The surface this binder covers is a helical one, where hydrophobic side chains lie among acidic and basic neighbours. It belongs to a BMERB domain-containing protein from Caenorhabditis, possibly shown here as a single domain, and the binder is a 113-residue nanobody.

Target: MSIDRGRSGTMERRQRLHDLVDLREELRDLQANLEHEELRFADAVKKRSSIMNRTDQEDSEDEDHFLESLRITEENIHSHRQKIMEIQGKIIDKKESILSLEILVKLEENR

Starting nanobody: QVQLQESGGGLVQAGGSLRLSCAASGNTSSIFSMGWYRQAPGKEREFVAAIGTGGGTDYADSVKGRFTISRDNAKNTVYLQMNSLKPEDTAVYYCASFLETYWGQGTQVTVSS

Folding the sequences together gives this model.
Amino acid sequence: MSIDRGRSGTMERRQRLHDLVDLREELRDLQANLEHEELRFADAVKKRSSIMNRTDQEDSEDEDHFLESLRITEENIHSHRQKIMEIQGKIIDKKESILSLEILVKLEENR
Amino acid sequence: QVQLQESGGGLVQAGGSLRLSCAASGNTSSIFSMGWYRQAPGKEREFVAAIGTGGGTDYADSVKGRFTISRDNAKNTVYLQMNSLKPEDTAVYYCASFLETYWGQGTQVTVSS
């Protein structure tokens, strides 16, 4: 029963290498999502700047549309901020998992 | 928990250049991306430039081609290289975390004609 330790260890290493591939792919996907959300956040911030610094003369009929446009833009900024923070947390967690597993694989190479 | 400090502002002639720096300190591991904003007299604060987590950059239309944002991760510092300066660029310049969570105190840039 214990004579199969070499084959068990090889299977465990093979599983850890497969897990590394999966984790790295998940990290790549999270990073792409983060870049996408960062672009949407930047677009919303630029739109807010444009709205806040309009040179147009405002009248009472346009004021309600102006205030609604600003409100919607601030809600978008907030929504994208929350999504970015969530993705950043997942990236940190994923990187920690990858590093831990890389250390185990490295130790097996040097035993 | 994060402190941001701008430097490099000053008085410059139109057509000149300045380089602003923003150094981050404290719990900087929570900051993935940074940006620059400015507020001119009589106007609201506006977006100028940002550098995202992956190094992608974005600029306000009014500064594209003249300003360049860059980052030195080893120093936790973000730069704004401002070329071909115009009197319209006169403002207090603020660095901020990209998500606008942390803000510096601002540095004055004055462009004389």

Every structure and binding effect here is a computational prediction, with nothing measured. Residues are numbered sequentially along each chain, without an antibody numbering scheme. Each design modifies the best one so far, called the baseline, and is compared with it.

## Design 1: Phe98Asn/Leu99Lys

Problem: In the binder's CDR3 loop, Phe98 rests against the target's Glu38, Phe41 and Ala42. Leu99 touches Phe41, Arg81 and Ile84, and shares a backbone hydrogen bond with Arg81. Would Phe98Asn/Leu99Lys make the binder better?

Solution: Probably not; it looks far worse, with no reliable binding pose. Two polar side chains may suit this largely hydrophobic patch poorly, though their effects cannot be separated.

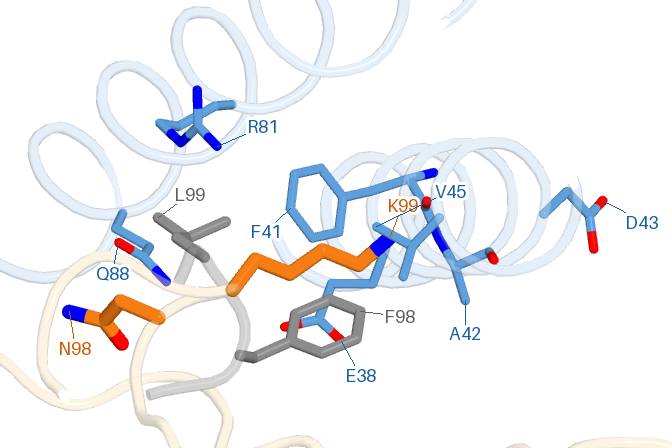
Phe98Asn/Leu99Lys laid onto the baseline pose near Glu38, Phe41 and Arg81, with old side chains gray, new ones orange and target residues blue. In every panel, a dashed line is a polar contact in that particular model; the text counts only contacts that most of the models share.

## Design 2: Phe32His

Problem: The binder's Phe32, in CDR1, lies against the target's Gln88 and Ile92. Is predicted binding lower or higher after Phe32His?

Solution: Much lower, and the model cannot place the binder with confidence. Histidine's smaller, more polar ring may be a poor substitute here.

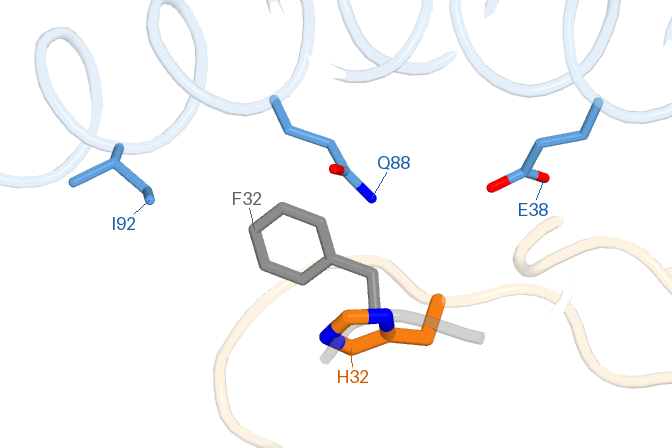
Phe32His with the target's Glu38, Gln88 and Ile92.

## Design 3: Phe32Gln

Problem: Glutamine replaces the same ring beside the target's Gln88 and Ile92. How would you characterise the effect of Phe32Gln?

Solution: Strongly unfavourable: predicted binding suffers, again without a dependable pose. A large aromatic ring may matter here, perhaps for the loop's own shape.

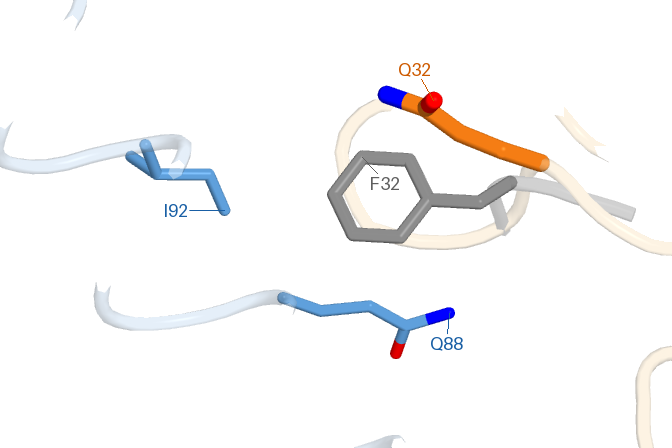
Phe32Gln laid onto the baseline pose, beside the target's Gln88 and Ile92.

## Design 4: Leu99Gln

Problem: The binder's Leu99 nestles among the target's Phe41, Arg81 and Ile84. What is the expected affinity change for Leu99Gln?

Solution: A large decrease, with no convincing pose. Glutamine is close to leucine in size, but burying its polar amide among hydrophobic groups is probably costly.

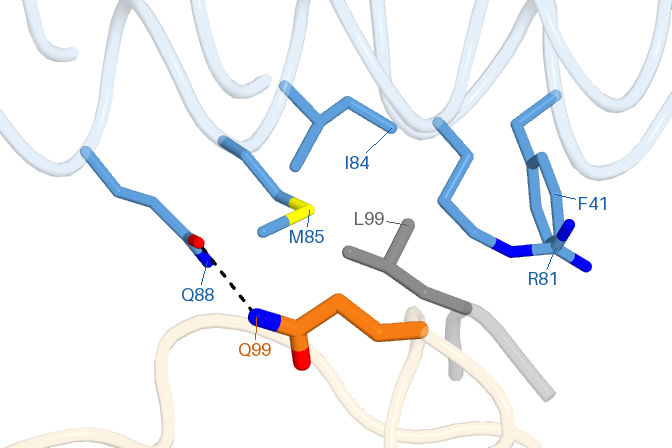
Leu99Gln with the target's Phe41, Arg81 and Ile84.

## Design 5: Phe98Tyr/Leu99Tyr

Problem: The binder's Phe98 and Leu99 both touch the target's Phe41. Is Phe98Tyr/Leu99Tyr predicted to be better, worse or a tie?

Solution: Worse, by a wide margin, and no trustworthy complex emerges. Two added hydroxyls and extra bulk at 99 may be hard to accommodate.

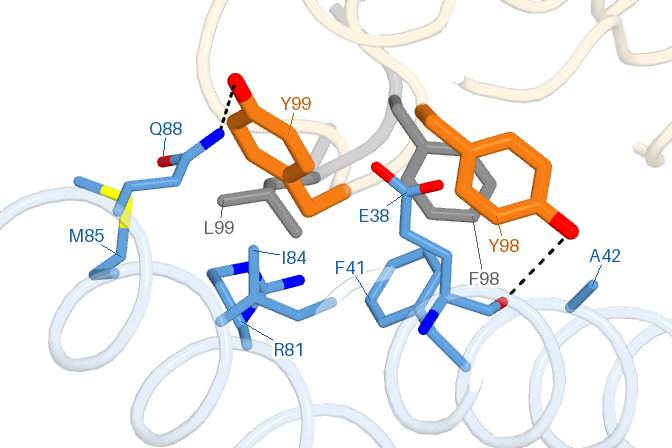
Phe98Tyr/Leu99Tyr with the target's Glu38, Phe41, Arg81 and Ile84.

## Design 6: Leu99Tyr

Problem: Now only the binder's Leu99, against the target's Phe41, Arg81 and Ile84, changes. If you tried Leu99Tyr, what would you anticipate?

Solution: A steep predicted decline, with the pose again uncertain. This change alone is enough to account for the previous result. The site probably prefers something compact and nonpolar.

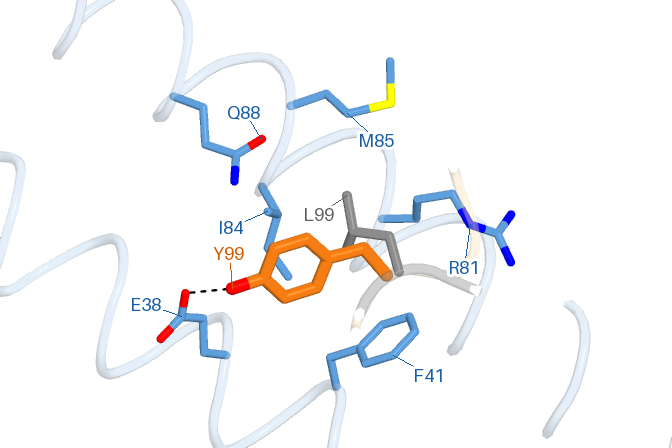
Leu99Tyr with the target's Phe41, Arg81, Ile84 and Met85.

## Design 7: Gly52Gln/Tyr59Asn

Problem: In the binder's CDR2, Gly52 grazes the target's Glu38, and Tyr59 just reaches Lys46. Would Gly52Gln/Tyr59Asn improve the binder?

Solution: Probably not; it looks much worse and finds no reliable pose. Glutamine may be too long for the space at 52, but losing the tyrosine could also be responsible.

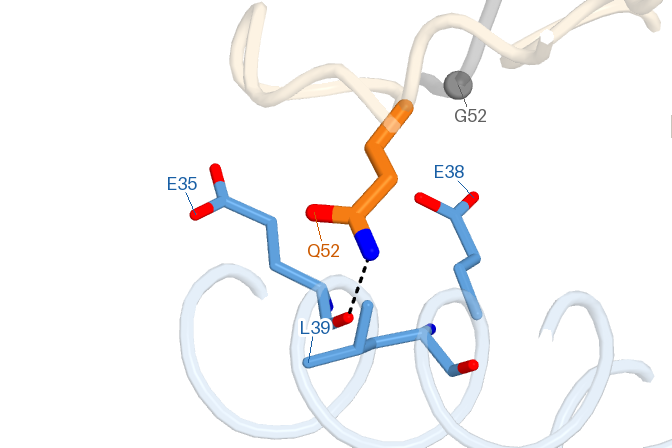
Gly52Gln with the target's Glu35, Glu38 and Leu39.

## Design 8: Thr53Asp/Phe98Gln

Problem: The binder's Thr53 touches the target's Leu34 and hydrogen-bonds to Glu38, while Phe98 covers Glu38, Phe41 and Ala42. Is predicted binding lower or higher after Thr53Asp/Phe98Gln?

Solution: Lower. Asp53 only brushes Glu38, and Gln98 keeps just the Phe41 contact. Replacing a hydrogen-bond donor with a negative charge beside glutamate is a plausible cause, though neither change is isolated.

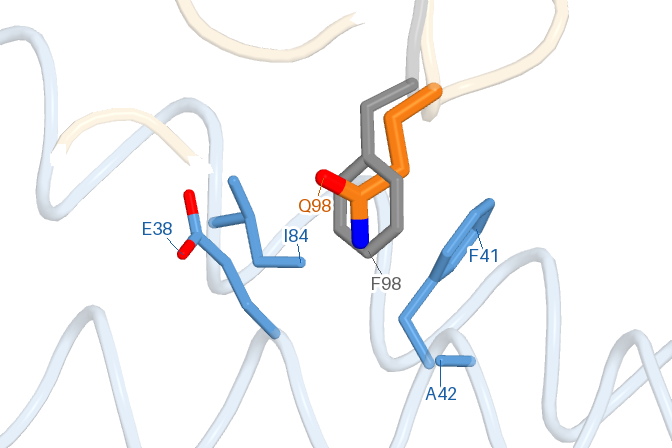
Phe98Gln with the target's Glu38, Phe41 and Ala42.

## Design 9: Phe98Lys

Problem: The binder's Phe98 sits over the target's Glu38, Phe41 and Ala42. How would you characterise the effect of Phe98Lys?

Solution: Very unfavourable: predicted binding drops and no credible pose remains. Lysine might have paired with Glu38, so the contacts offer no clear explanation.

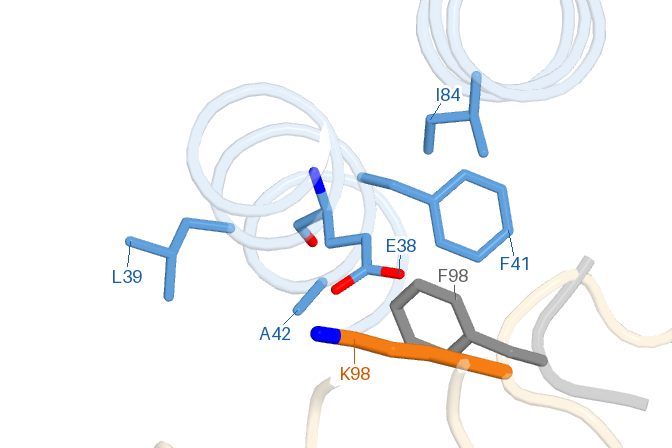
Phe98Lys with the target's Glu38, Phe41 and Ala42.

## Design 10: Asp58Asn/Phe98Gln

Problem: The binder's Asp58, in CDR2, touches the target's Ala42 and forms a salt bridge with Lys46, but also lies near Asp43. Phe98 contacts Glu38, Phe41 and Ala42. What is the expected affinity change for Asp58Asn/Phe98Gln?

Solution: An increase, making this the new baseline. Asn58 stays against Ala42 and hydrogen-bonds to both Asp43 and Lys46. Gln98 rests on Glu38, and the binder's Lys43 loses contact with the target's Asn53. A neutral amide at 58 can partner both charges, which probably relieves repulsion from Asp43.

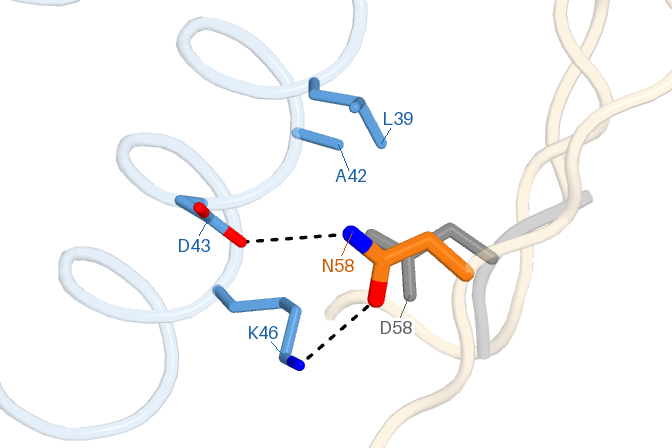
Asp58Asn with the target's Ala42, Asp43 and Lys46.

## Design 11: Gln98Phe

Problem: The binder's Gln98 now leans on the target's Glu38. Is the reversal, Gln98Phe, predicted to be better, worse or a tie?

Solution: A tie, so Gln98 stays. The ring regains Phe41 and Ala42 without evident benefit. Since this variant differs from the start only by Asp58Asn, that change appears to supply the previous gain.

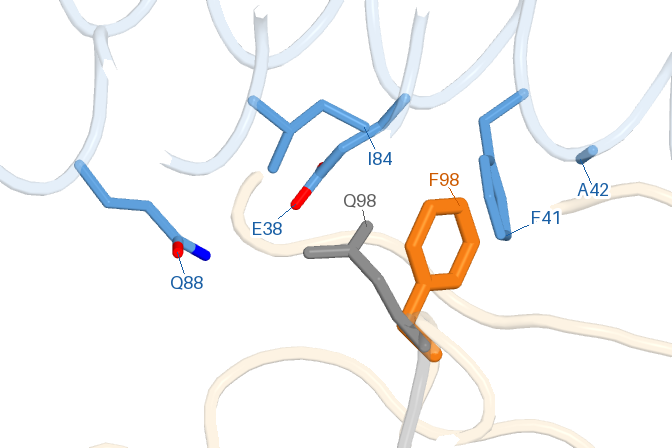
Gln98Phe with the target's Glu38, Phe41 and Ala42.

## Design 12: Thr53Ile/Leu99Phe

Problem: The binder's Thr53 touches the target's Leu34 and hydrogen-bonds to Glu38. Leu99 now lies against Arg81, Ile84 and Met85. What would you anticipate from Thr53Ile/Leu99Phe?

Solution: A sharp predicted decline. Phe99 keeps those packing partners and adds Phe41, but loses the backbone hydrogen bond to Arg81. Ile53 hardly reaches Glu38, and Gln98 lets go of it. The missing hydroxyl at 53, crowding at 99, or both could be responsible.

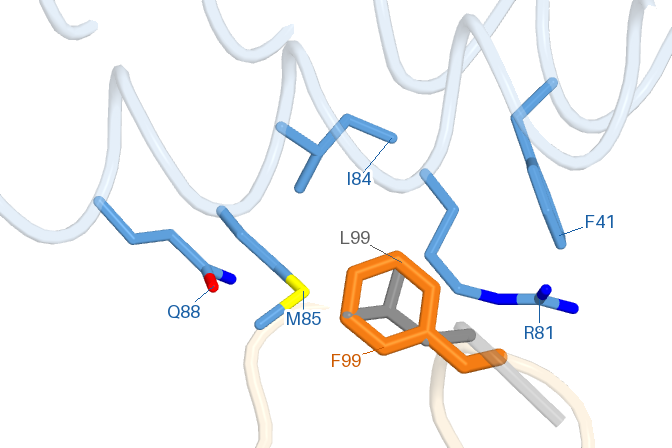
Leu99Phe with the target's Phe41, Arg81, Ile84 and Met85.

## Design 13: Glu100Gly

Problem: The binder's Glu100, in CDR3, forms salt bridges with the target's Arg48 and Arg81. Would Glu100Gly make the binder better?

Solution: Probably not; it looks far worse. Gly100 makes no lasting contact. New contacts from the binder's Phe32 to Leu34 and Asp61 to Lys46 do not compensate. The two arginines likely need an acidic partner, and glycine may also loosen the loop.

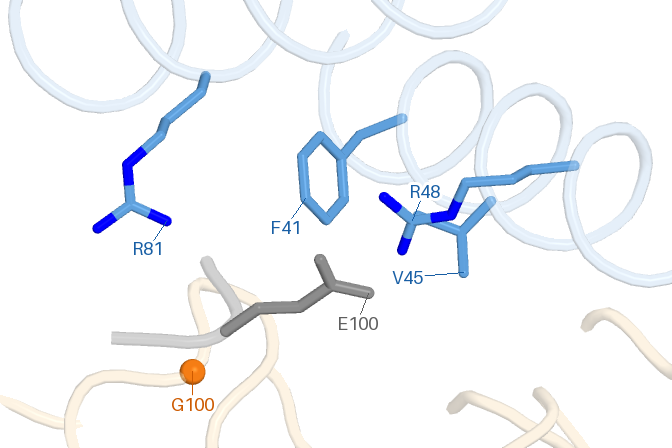
Glu100Gly with the target's Phe41, Arg48 and Arg81.

## Design 14: Leu99Ala

Problem: The binder's Leu99 fills the space by the target's Arg81, Ile84 and Met85. Is predicted binding lower or higher after Leu99Ala?

Solution: Lower. Ala99 retains the backbone hydrogen bond to Arg81 but none of the packing, although the binder's Phe32 and Glu100 pick up contacts. Alanine is probably too small, just as tyrosine seems too large and glutamine too polar.

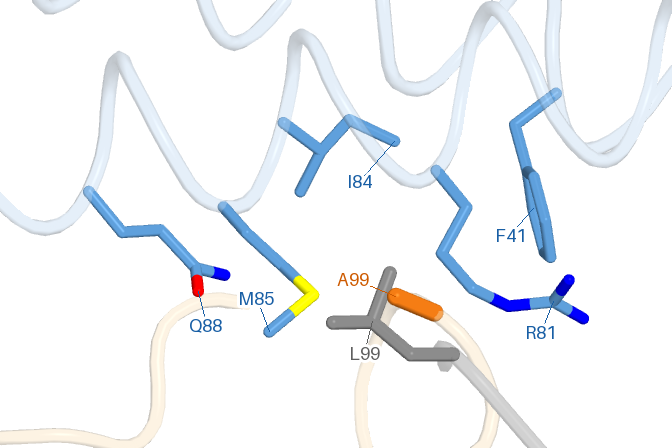
Leu99Ala with the target's Arg81, Ile84 and Met85.

## Design 15: Tyr59Met

Problem: The binder's Tyr59 now has a backbone hydrogen bond with the target's Lys46. How would you characterise the effect of Tyr59Met?

Solution: Neutral: predicted binding is essentially unaltered, and Tyr59 stays. Met59 keeps the same bond, which presumably does not need the ring.

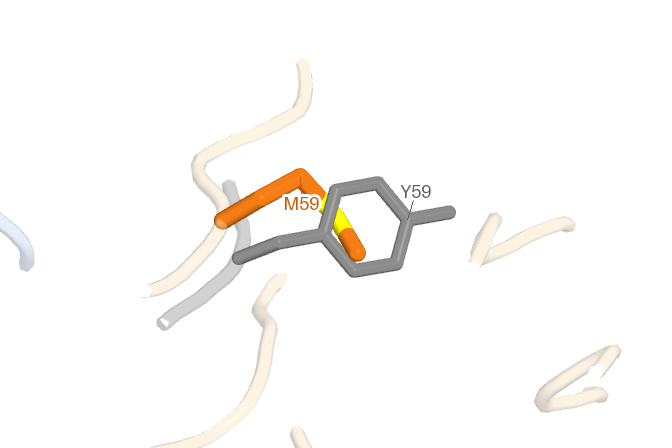
Tyr59Met, with no target residue close enough to be drawn.

## Design 16: Gly54Ser

Problem: The binder's Gly54, in CDR2, skims the target's Glu35 and Glu38. What is the expected affinity change for Gly54Ser?

Solution: None to speak of, so Gly54 stays. Ser54 touches and hydrogen-bonds to Glu35, and the binder's Gln98 gains a bond to Glu38. These may do little more than replace bonds to water.

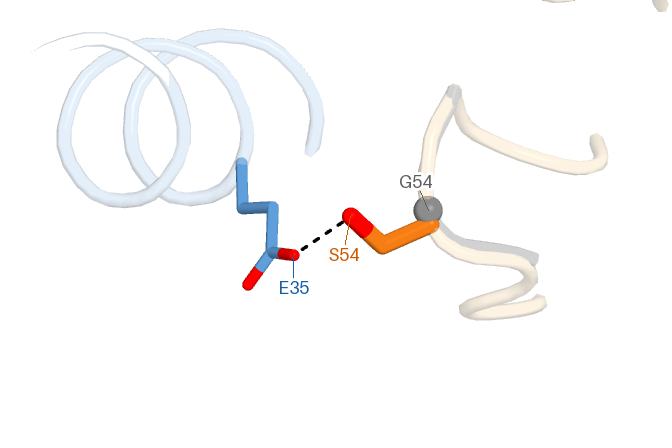
Gly54Ser with the target's Glu35.

## Design 17: Gly52Ala

Problem: The binder's Gly52 makes only glancing contact with the target's Glu38. Is Gly52Ala predicted to be better, worse or a tie?

Solution: Better, and it becomes the baseline. Ala52 fits against Glu38 and Leu39. The binder's Gly54 gains a backbone hydrogen bond to Glu35, its Phe47 reaches Ala42, and its Lys43 returns to Asn53. A methyl group probably fills a small gap and steadies the loop, where the earlier glutamine may have been too much.

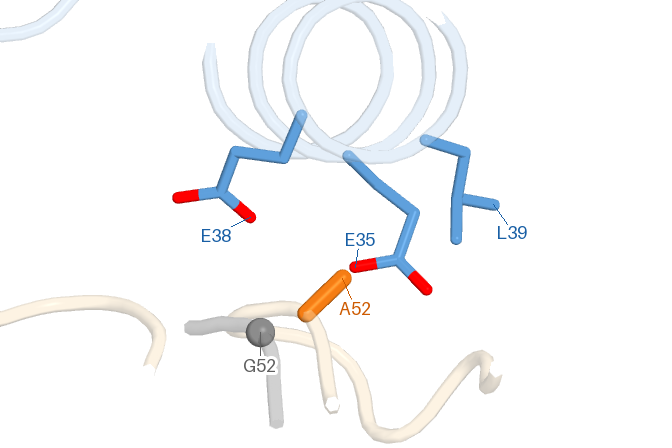
Gly52Ala with the target's Glu35, Glu38 and Leu39.

## Design 18: Gly54Asn/Asn58Asp

Problem: The binder's Gly54 bonds through its backbone to the target's Glu35, while Asn58 touches Ala42 and bridges Asp43 and Lys46. What would you anticipate from Gly54Asn/Asn58Asp?

Solution: A large predicted decline, with the binder in a different pose. Asn54 moves to Ala42, and Asp58 lands by Phe41, pairing with Arg48 and Arg81 but nearing Glu74. Renewed repulsion from Asp43 may disfavour the original pose, though Asn54 could also disturb it.

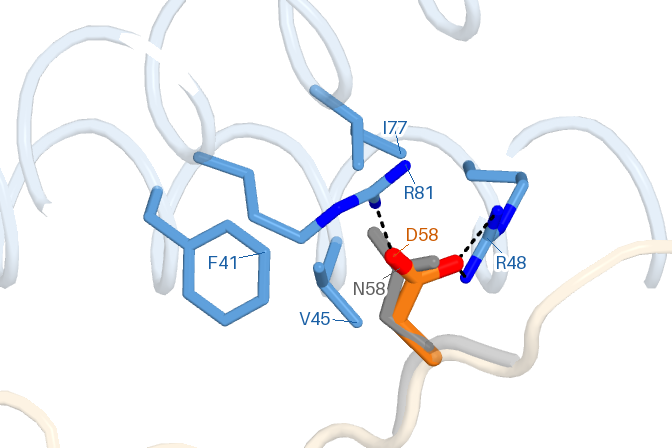
Asn58Asp near the target's Phe41, Arg48 and Arg81, with the old binder laid onto the new pose.

## Design 19: Phe32Tyr/Gln98Glu

Problem: The binder's Phe32 now touches the target's Leu34 and Gln88, and Gln98 only brushes Glu38, Ile84 and Gln88. Would Phe32Tyr/Gln98Glu make the binder better?

Solution: Probably not; it looks unchanged, and the baseline stands. Tyr32 has no persistent target contact. Glu98 touches Ile84 and hydrogen-bonds to Gln88, but presses against the like-charged Glu38. Gains and losses may cancel, or both changes may simply be tolerated.

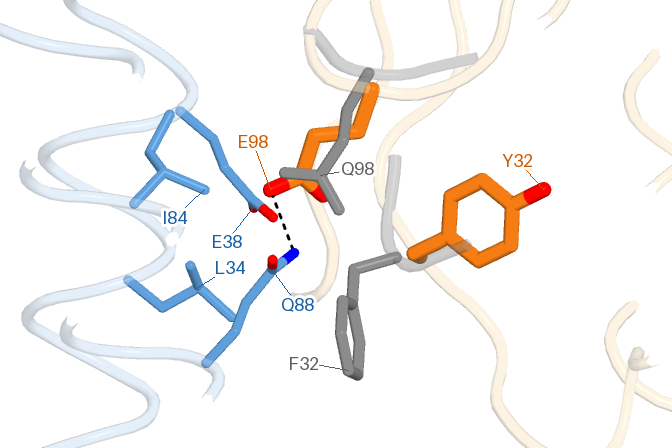
Phe32Tyr/Gln98Glu with the target's Leu34, Glu38, Ile84 and Gln88.

## What the predictions favour

The best design overall is Design 17, carrying Gly52Ala/Asp58Asn/Phe98Gln. It is predicted to bind far better than the start, with moderate confidence in the modelled interface.

Final nanobody: QVQLQESGGGLVQAGGSLRLSCAASGNTSSIFSMGWYRQAPGKEREFVAAIATGGGTNYADSVKGRFTISRDNAKNTVYLQMNSLKPEDTAVYYCASQLETYWGQGTQVTVSS

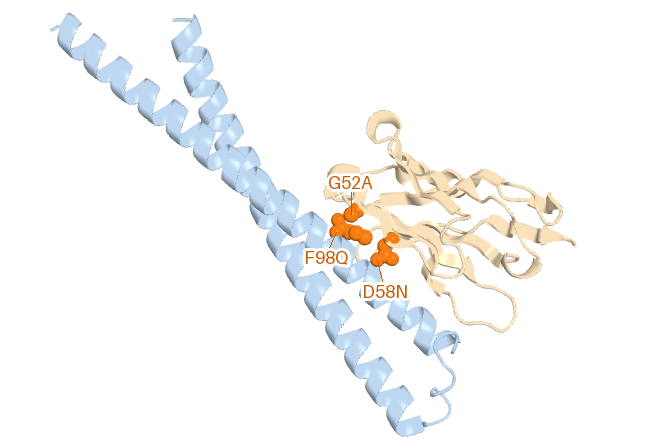
The final complex, with the target pale blue, the binder pale orange and side chains that differ from the start as orange spheres.

In CDR2, the predictions favour a small methyl group at 52, against the target's Glu38 and Leu39, and a neutral amide at 58, between Asp43 and Lys46. Thr53 supplies hydrogen bonds to Glu35 and Glu38 and seems worth keeping, although it is only ever replaced alongside another change.

In CDR3, they favour leucine at 99, against the target's Phe41, Arg81, Ile84 and Met85, and an acid at 100, which pairs with Arg48 in the final model. In CDR1, they favour a large aromatic ring at 32, though target contact alone does not explain why. The binder's framework residues Tyr37, Lys43, Glu44 and Phe47 extend the interface from the target's Ala42 to Asn53, but remain untested.

There appears to be room for serine at 54, methionine at 59, and phenylalanine, glutamine or perhaps glutamate at 98. The predictions argue against histidine or glutamine at 32, aspartate at 58, lysine at 98, glycine at 100, and anything polar, bulky or too small at 99.